User: The surface I want to bind on uS4, an archaeal small ribosomal subunit protein, is crowded with lysines and arginines, yet greasy side chains such as I43, M47, I51, L79 and M142 lie among them. How can one small binder satisfy both?

Target, uS4: MGDPRTLKTKYETPKRIWNEERIAEEHALKTEYGLKNMRELWIAKKMLRKIRRQARKLLSTGEQGQKEADELLRSAIRLGFAKEGTKLGDLLALTTRDILERRLQTRVVKLGLARSMKQARQLIAHGYISVNGSKISAPSYMVPVSEEKAIAYYKPINLETPELKAKEAKKQGSTVEELAPKSPEEV

Starting binder, 63 residues: QSFGGPINLMDILFVAYNIFAELDERNGEDDEDDEDDEEEADAEMEEAMAAAEAYLERLRRRQ

Model: It needs oily side chains for the greasy patches and acids or polar groups for the basic rim. In the starting design, helix 1 supplies L9, M10, L13, F14 and Y17, while helix 2 supplies acids such as E38, E44 and E46. Everything here, structures and binding effects alike, is computed, not measured. A candidate replaces the best design so far only if it is expected to help.

User: Take A21Y+M45Y first. A21 is on helix 1 and M45 on helix 2. What happens?

Model: The pair is expected to hurt badly. A21 rests on the target's S140, and M45 on its I43 and K46. Both tyrosines keep those contacts and add one each, to E40 and K50 of the target. Elsewhere, though, D11 loses its hydrogen bond to S75, F14 leaves P144 and Y17 leaves M47. Perhaps the bulkier rings shift the helices; the two swaps can't be separated.

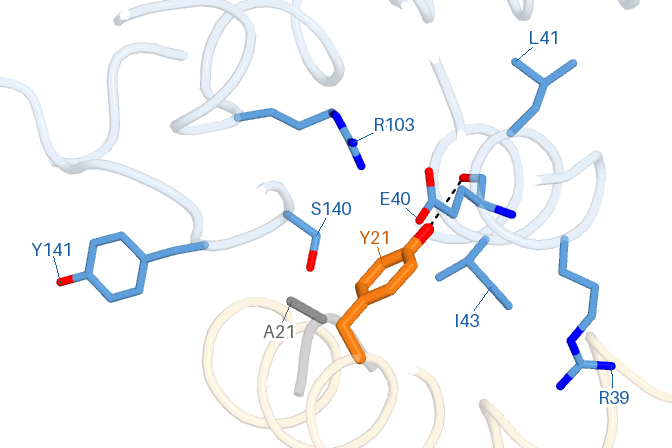
Close-up of A21Y, with the old side chain gray, the new one orange and target residues including E40 and S140 blue. Each close-up shows one of several predicted models, with close polar atoms joined by dashes; the text follows the consensus of the predictions, so the two can differ.

User: What about E29D+E46D, one acid in the loop and one on helix 2, each shortened?

Model: Little change is expected, so neither swap is kept. Position 29 only grazes the target's K36 either way. D46 still forms salt bridges with K46 and K50 of the target, as E46 does, probably because the negative charge is preserved.

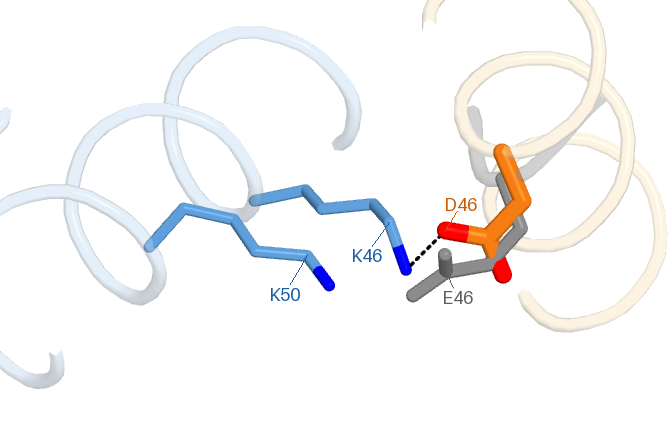
Close-up of E46D beside K46 and K50 of the target.

User: Now L13P+M45V, one swap on each helix?

Model: This candidate is expected to hurt badly. L13 sits against the target's M47, K50 and I51, and M45 against I43 and K46. With both swaps the model gives no reliable placement, so new contacts can't be read. Proline fits poorly inside a helix, which may be the cause, but M45V isn't tested alone.

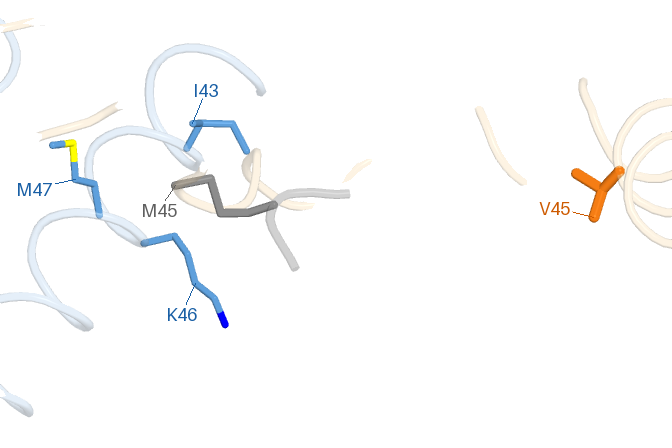
M45V laid onto the earlier design's pose, near I43, K46 and M47 of the target.

User: Then N18V+E38W, which trades a polar residue on helix 1 and an acid on helix 2 for hydrophobic ones?

Model: It is also expected to hurt badly, again without a dependable pose. N18 touches the target's Y141 and M142 and hydrogen-bonds to the M142 backbone. E38 forms salt bridges with R22 and R49 and lies against W42. Tryptophan can't replace E38's charge among those arginines, a plausible part of the loss, though the pair leaves the blame shared.

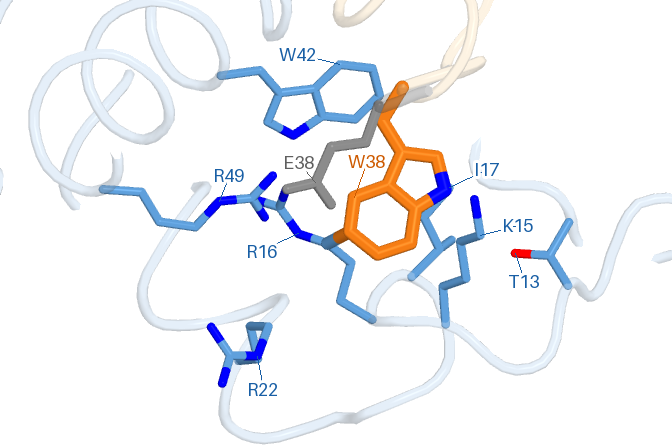
Close-up of E38W near R22, W42 and R49 of the target.

User: How does L13A+F14L do, with two neighbors on helix 1 both made smaller?

Model: It is expected to hurt. A13 keeps M47 of the target but loses K50 and I51; L14 keeps L79 and M142 but loses P144. Less oily surface is buried at both positions, which probably explains the drop, without showing which swap costs more.

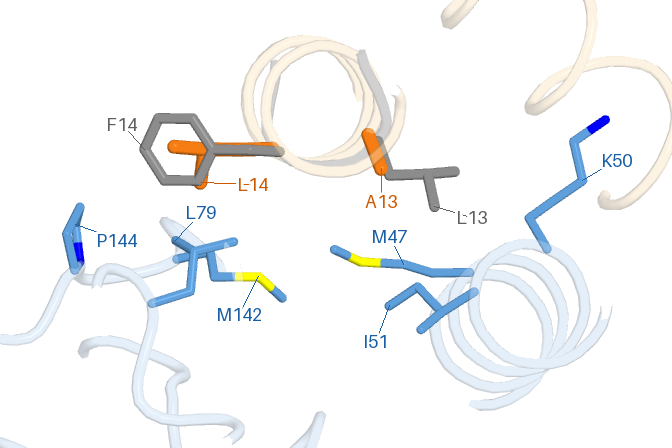
Close-up of L13A and F14L near M47, I51, L79 and M142 of the target.

User: A21K+E29D puts a lysine on helix 1 and shortens the loop acid. Your view?

Model: That one is expected to hurt. K21 moves from the target's S140 to A138, Y17 loses A44, and the backbone of D24 loses its hydrogen bond to K36. Position 29 still only grazes K36, and E29D made little difference alongside E46D, so suspicion leans toward A21K. A positive charge is an unpromising addition to so basic a surface.

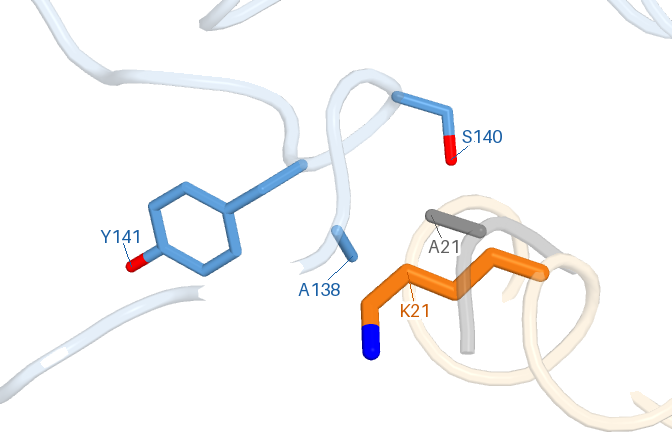
Close-up of A21K near A138, S140 and Y141 of the target.

User: On helix 2, what does D37E+E46Q do?

Model: It is expected to hurt. E37 now rests on the target's W42, which D37 only grazed, and A41 gains I43. But Q46 loses both salt bridges, to K46 and K50, and just brushes K50. Losing the charge at 46 likely outweighs the gains, though the swaps aren't isolated.

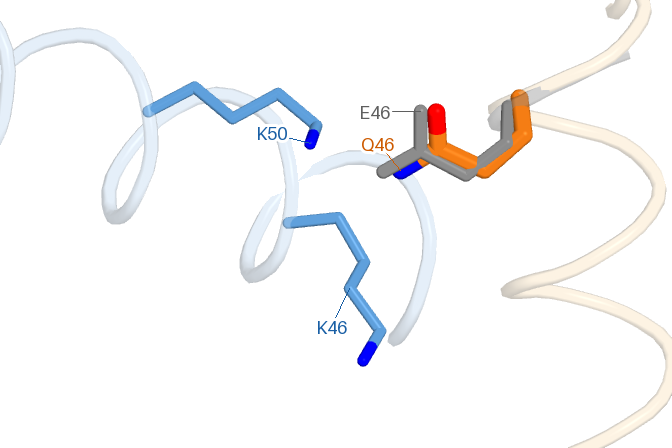
Close-up of E46Q beside K46 and K50 of the target.

User: And E40H+E46D, also on helix 2?

Model: Little change is expected, and the best design so far stands. The binder's E40 has a salt bridge with the target's R39, while H40 makes no steady contact. D46 retains its salt bridges with K46 and K50. The bridge from position 40 therefore seems dispensable, perhaps because the binder's E44 also pairs with R39.

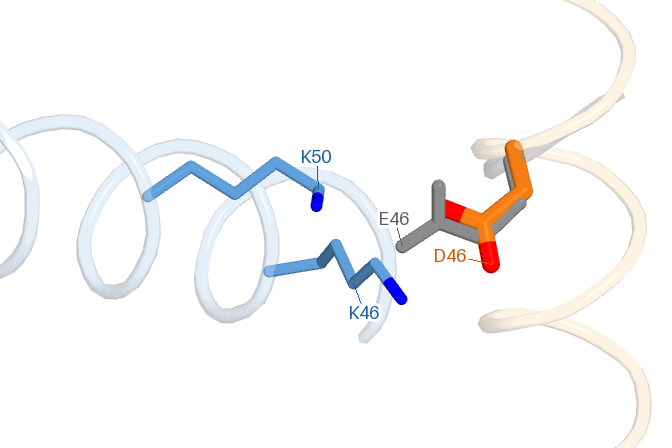
Close-up of E46D, tried together with E40H, beside K46 and K50 of the target.

User: Next, P6G+E38D, a loop residue and a helix 2 acid?

Model: This pair is expected to hurt. P6 sits on the target's E71, which G6 hardly reaches. D38 stays against W42 and gains a salt bridge with K46, but gives up those with R22 and R49. The shorter acid may reach fewer partners; how much each swap contributes is unclear.

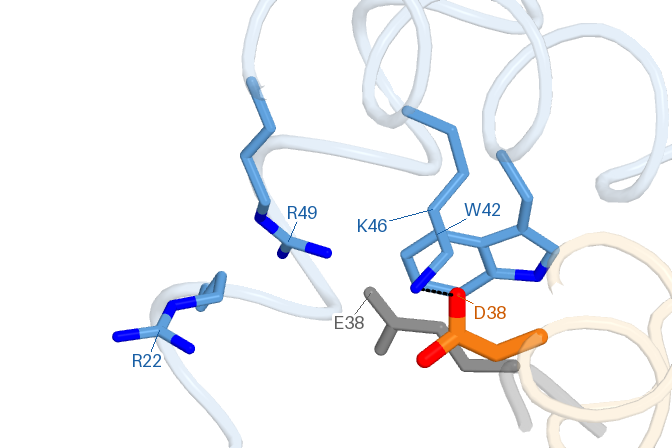
Close-up of E38D near R22, W42, K46 and R49 of the target.

User: What about Y17W+D37A, one swap on each helix?

Model: It is expected to help, and both swaps are carried forward. Y17 touches the target's I43, A44, M47, S140 and M142. W17 keeps the four others, adds I99 and R103, and hydrogen-bonds to the S140 backbone. A37 rests on W42, which D37 only grazed. Tryptophan's larger aromatic surface suits this greasy pocket, but the pair shares the credit.

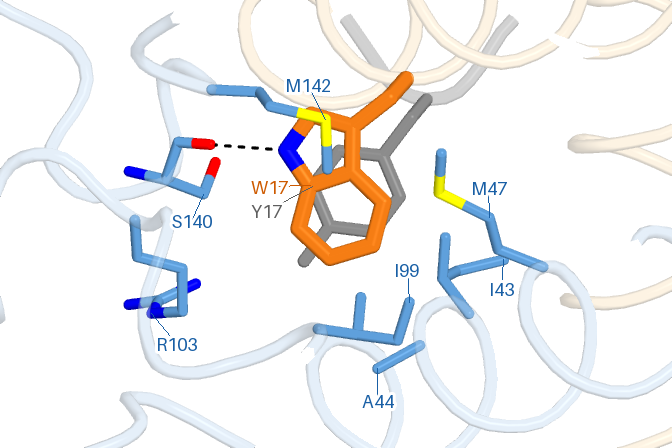
Close-up of Y17W among I43, M47, I99, R103 and S140 of the target.

User: With W17 and A37 in place, how does N8R+F14I fare, in the loop and on helix 1?

Model: It is expected to hurt. N8 hydrogen-bonds to S75 and the backbone of E71 on the target; R8 instead forms a salt bridge with E71. I14 keeps L79 but loses M142 and P144. Nearby, P6 leaves E71, M10 leaves A76, and D11 loses its bond to S75. The new salt bridge apparently doesn't repay these losses.

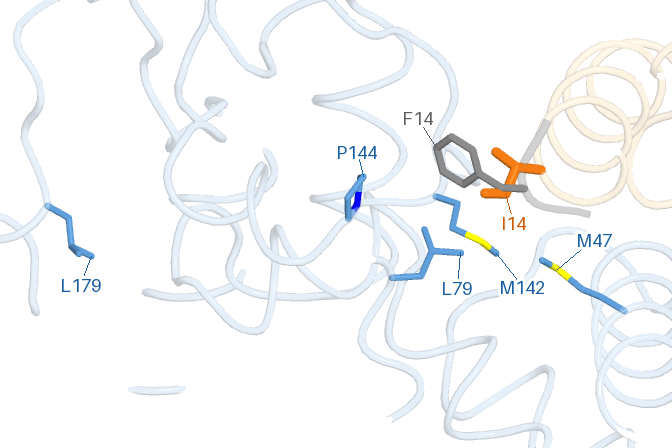
Close-up of F14I near L79, M142 and P144 of the target.

User: And D24N+E32A, which removes a negative charge from helix 1 and another from the loop?

Model: The pair is expected to help, and both swaps are carried forward. D24 has salt bridges with the target's K36 and R39 but sits near the like-charged E40. N24 hydrogen-bonds to N37, R39 and E40, and its backbone still bonds to K36. Easing the repulsion from E40 may be the gain. Position 32 only grazes the target before and after, but it isn't tested alone.

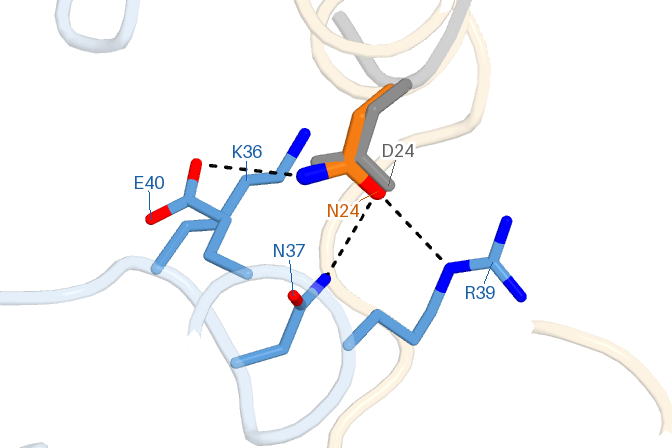
Close-up of D24N near K36, N37, R39 and E40 of the target.

User: Does G5Y+D42E change anything, in the loop and on helix 2?

Model: Little change is expected, so neither is kept. Y5 finds K67 of the target, where G5 had no steady contact. E42 stays against K46 but moves its salt bridge to R49. One basic partner replaces another, consistent with a level result.

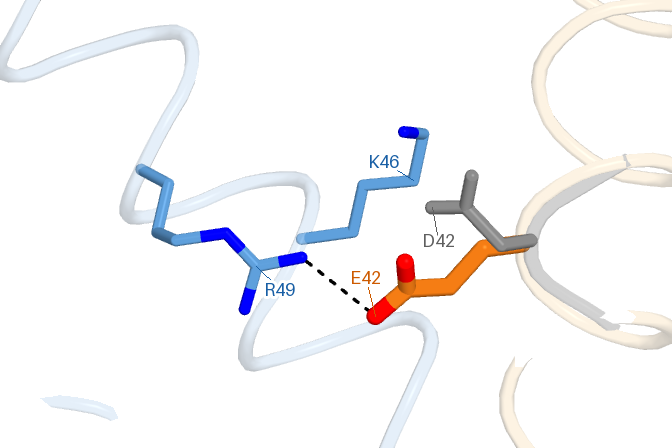
Close-up of D42E near K46 and R49 of the target.

User: What of A32Q+E46P, in the loop and on helix 2?

Model: It is expected to hurt badly. Q32 merely brushes the target's R39, but P46 loses all steady contact, including the salt bridges with K46 and K50. A37 also leaves W42, and M45 trades I43 for K50. Proline removes the charge and suits a helix poorly, so it is the likelier culprit, though not proven alone.

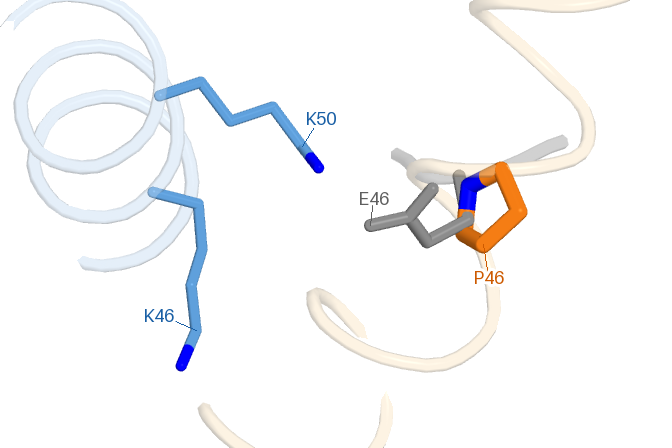
Close-up of E46P beside K46 and K50 of the target.

User: N18L+A32V makes both positions greasier. Is that useful?

Model: Little change is expected, and the best design so far remains. L18 stays on the target's Y141 but loses the hydrogen bond to the M142 backbone. V32 still only grazes W42. The backbones of N27 and G28 gain hydrogen bonds to K36 and N37, which may offset the loss.

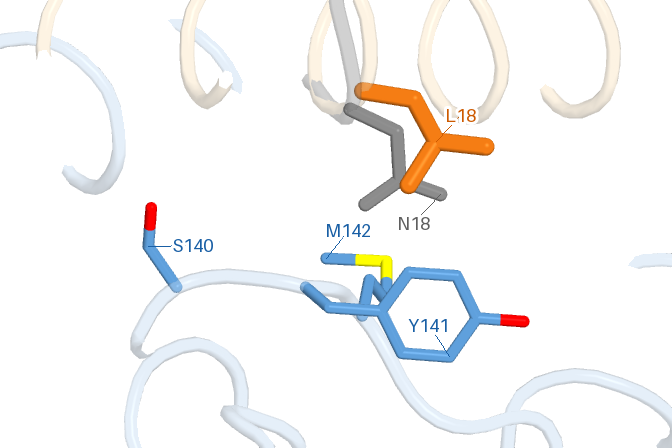
Close-up of N18L near S140, Y141 and M142 of the target.

User: And F20L+A32S, on helix 1 and in the loop?

Model: Again, little change is expected, and neither swap is kept. L20 holds the target's I43 but leaves R39, and S32 still only grazes W42. On helix 2, A41 shifts from R39 to W42, while D42 loses its salt bridge with K46. Leucine is still oily enough for I43, which may be why the result holds.

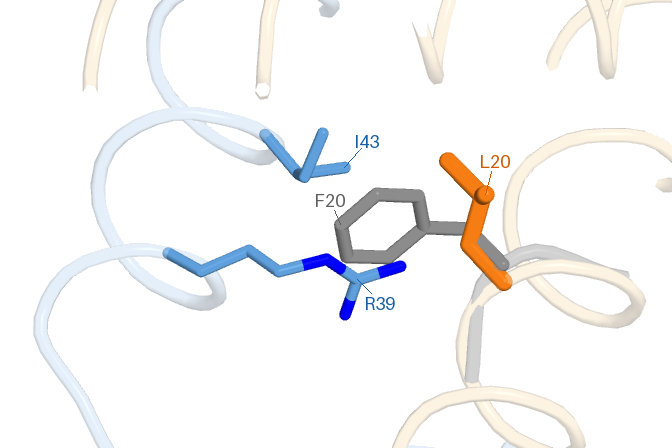
F20L near R39 and I43 of the target, with the old binder laid onto the new pose.

User: Would Q1Y+E46D matter, at the chain's start and on helix 2?

Model: Hardly any difference is expected, so the design is unchanged. Y1 just brushes the target's R78, where Q1 had no steady contact. D46 keeps the salt bridge with K46 but loses the one with K50. The retained charge may be enough.

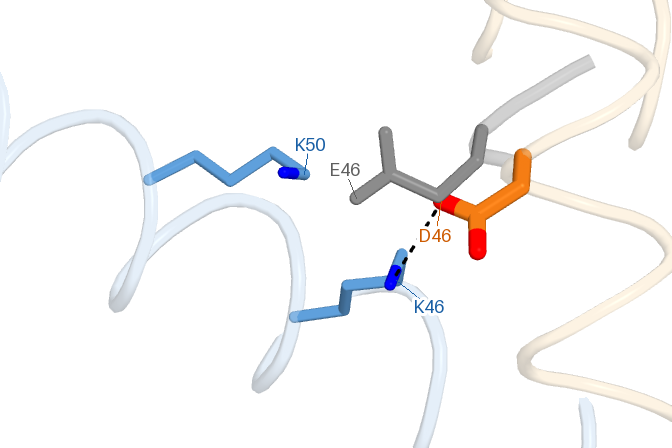
Close-up of E46D, tried together with Q1Y, beside K46 and K50 of the target.

User: What does N24Q+E35S do, on helices 1 and 2?

Model: It is expected to hurt. Q24 keeps its hydrogen bond to the target's N37 and the backbone bond to K36, but loses those to R39 and E40, merely resting on R39. S35 gives up a faint touch on R16. The longer amide seems to fit less well here, although E35S could contribute.

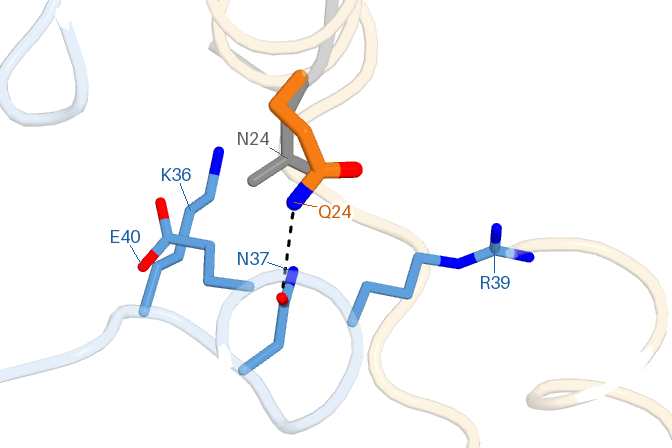
Close-up of N24Q near K36, N37, R39 and E40 of the target.

User: So which design comes out on top, and what does it teach?

Model: The best overall is the starting design with Y17W, D37A, D24N and E32A, and it is expected to bind far better than the start.

Final binder: QSFGGPINLMDILFVAWNIFAELNERNGEDDADDEDAEEEADAEMEEAMAAAEAYLERLRRRQ

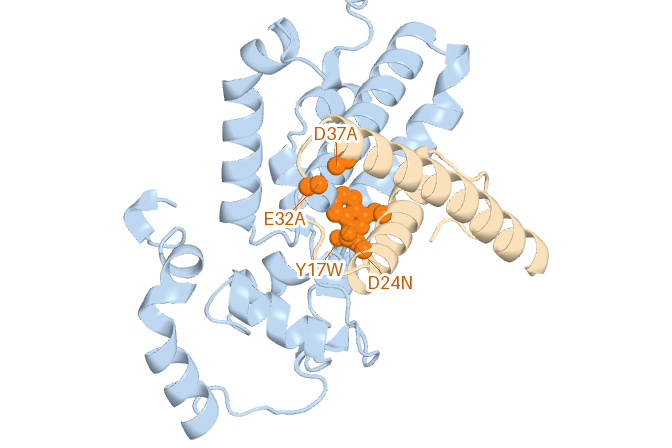
The whole final complex, target pale blue and binder pale orange, with the side chains that differ from the start as orange spheres.

User: What, then, does this target want from a binder?

Model: The predictions favor a greasy face on helix 1. L13 and F14 do best left large and oily, since every smaller or helix-breaking replacement came in a pair expected to hurt. Position 17 favors a broad aromatic, with tryptophan ahead of tyrosine in its one paired test. L9 and M10 make similar contacts but were never varied. F20 can become leucine, and A21 is best left small, as both larger residues came in losing pairs.

On helix 2, position 46 wants an acid facing the target's K46 and K50: aspartate is tolerated each time, while glutamine and proline appear in losing pairs. E38 looks worth keeping, and D42 can lengthen to glutamate. M45 is best left alone, though neither replacement was isolated. At position 24, beside the target's E40, asparagine is favored over aspartate or glutamine, again from paired swaps.

What to avoid is proline within the helices, added positive charge at 21, and lost acids where lysines and arginines gather. Not every contact counts equally: losing the salt bridge at 40, or the hydrogen bond at 18 when leucine replaces asparagine, is expected to cost little in the pairs tried.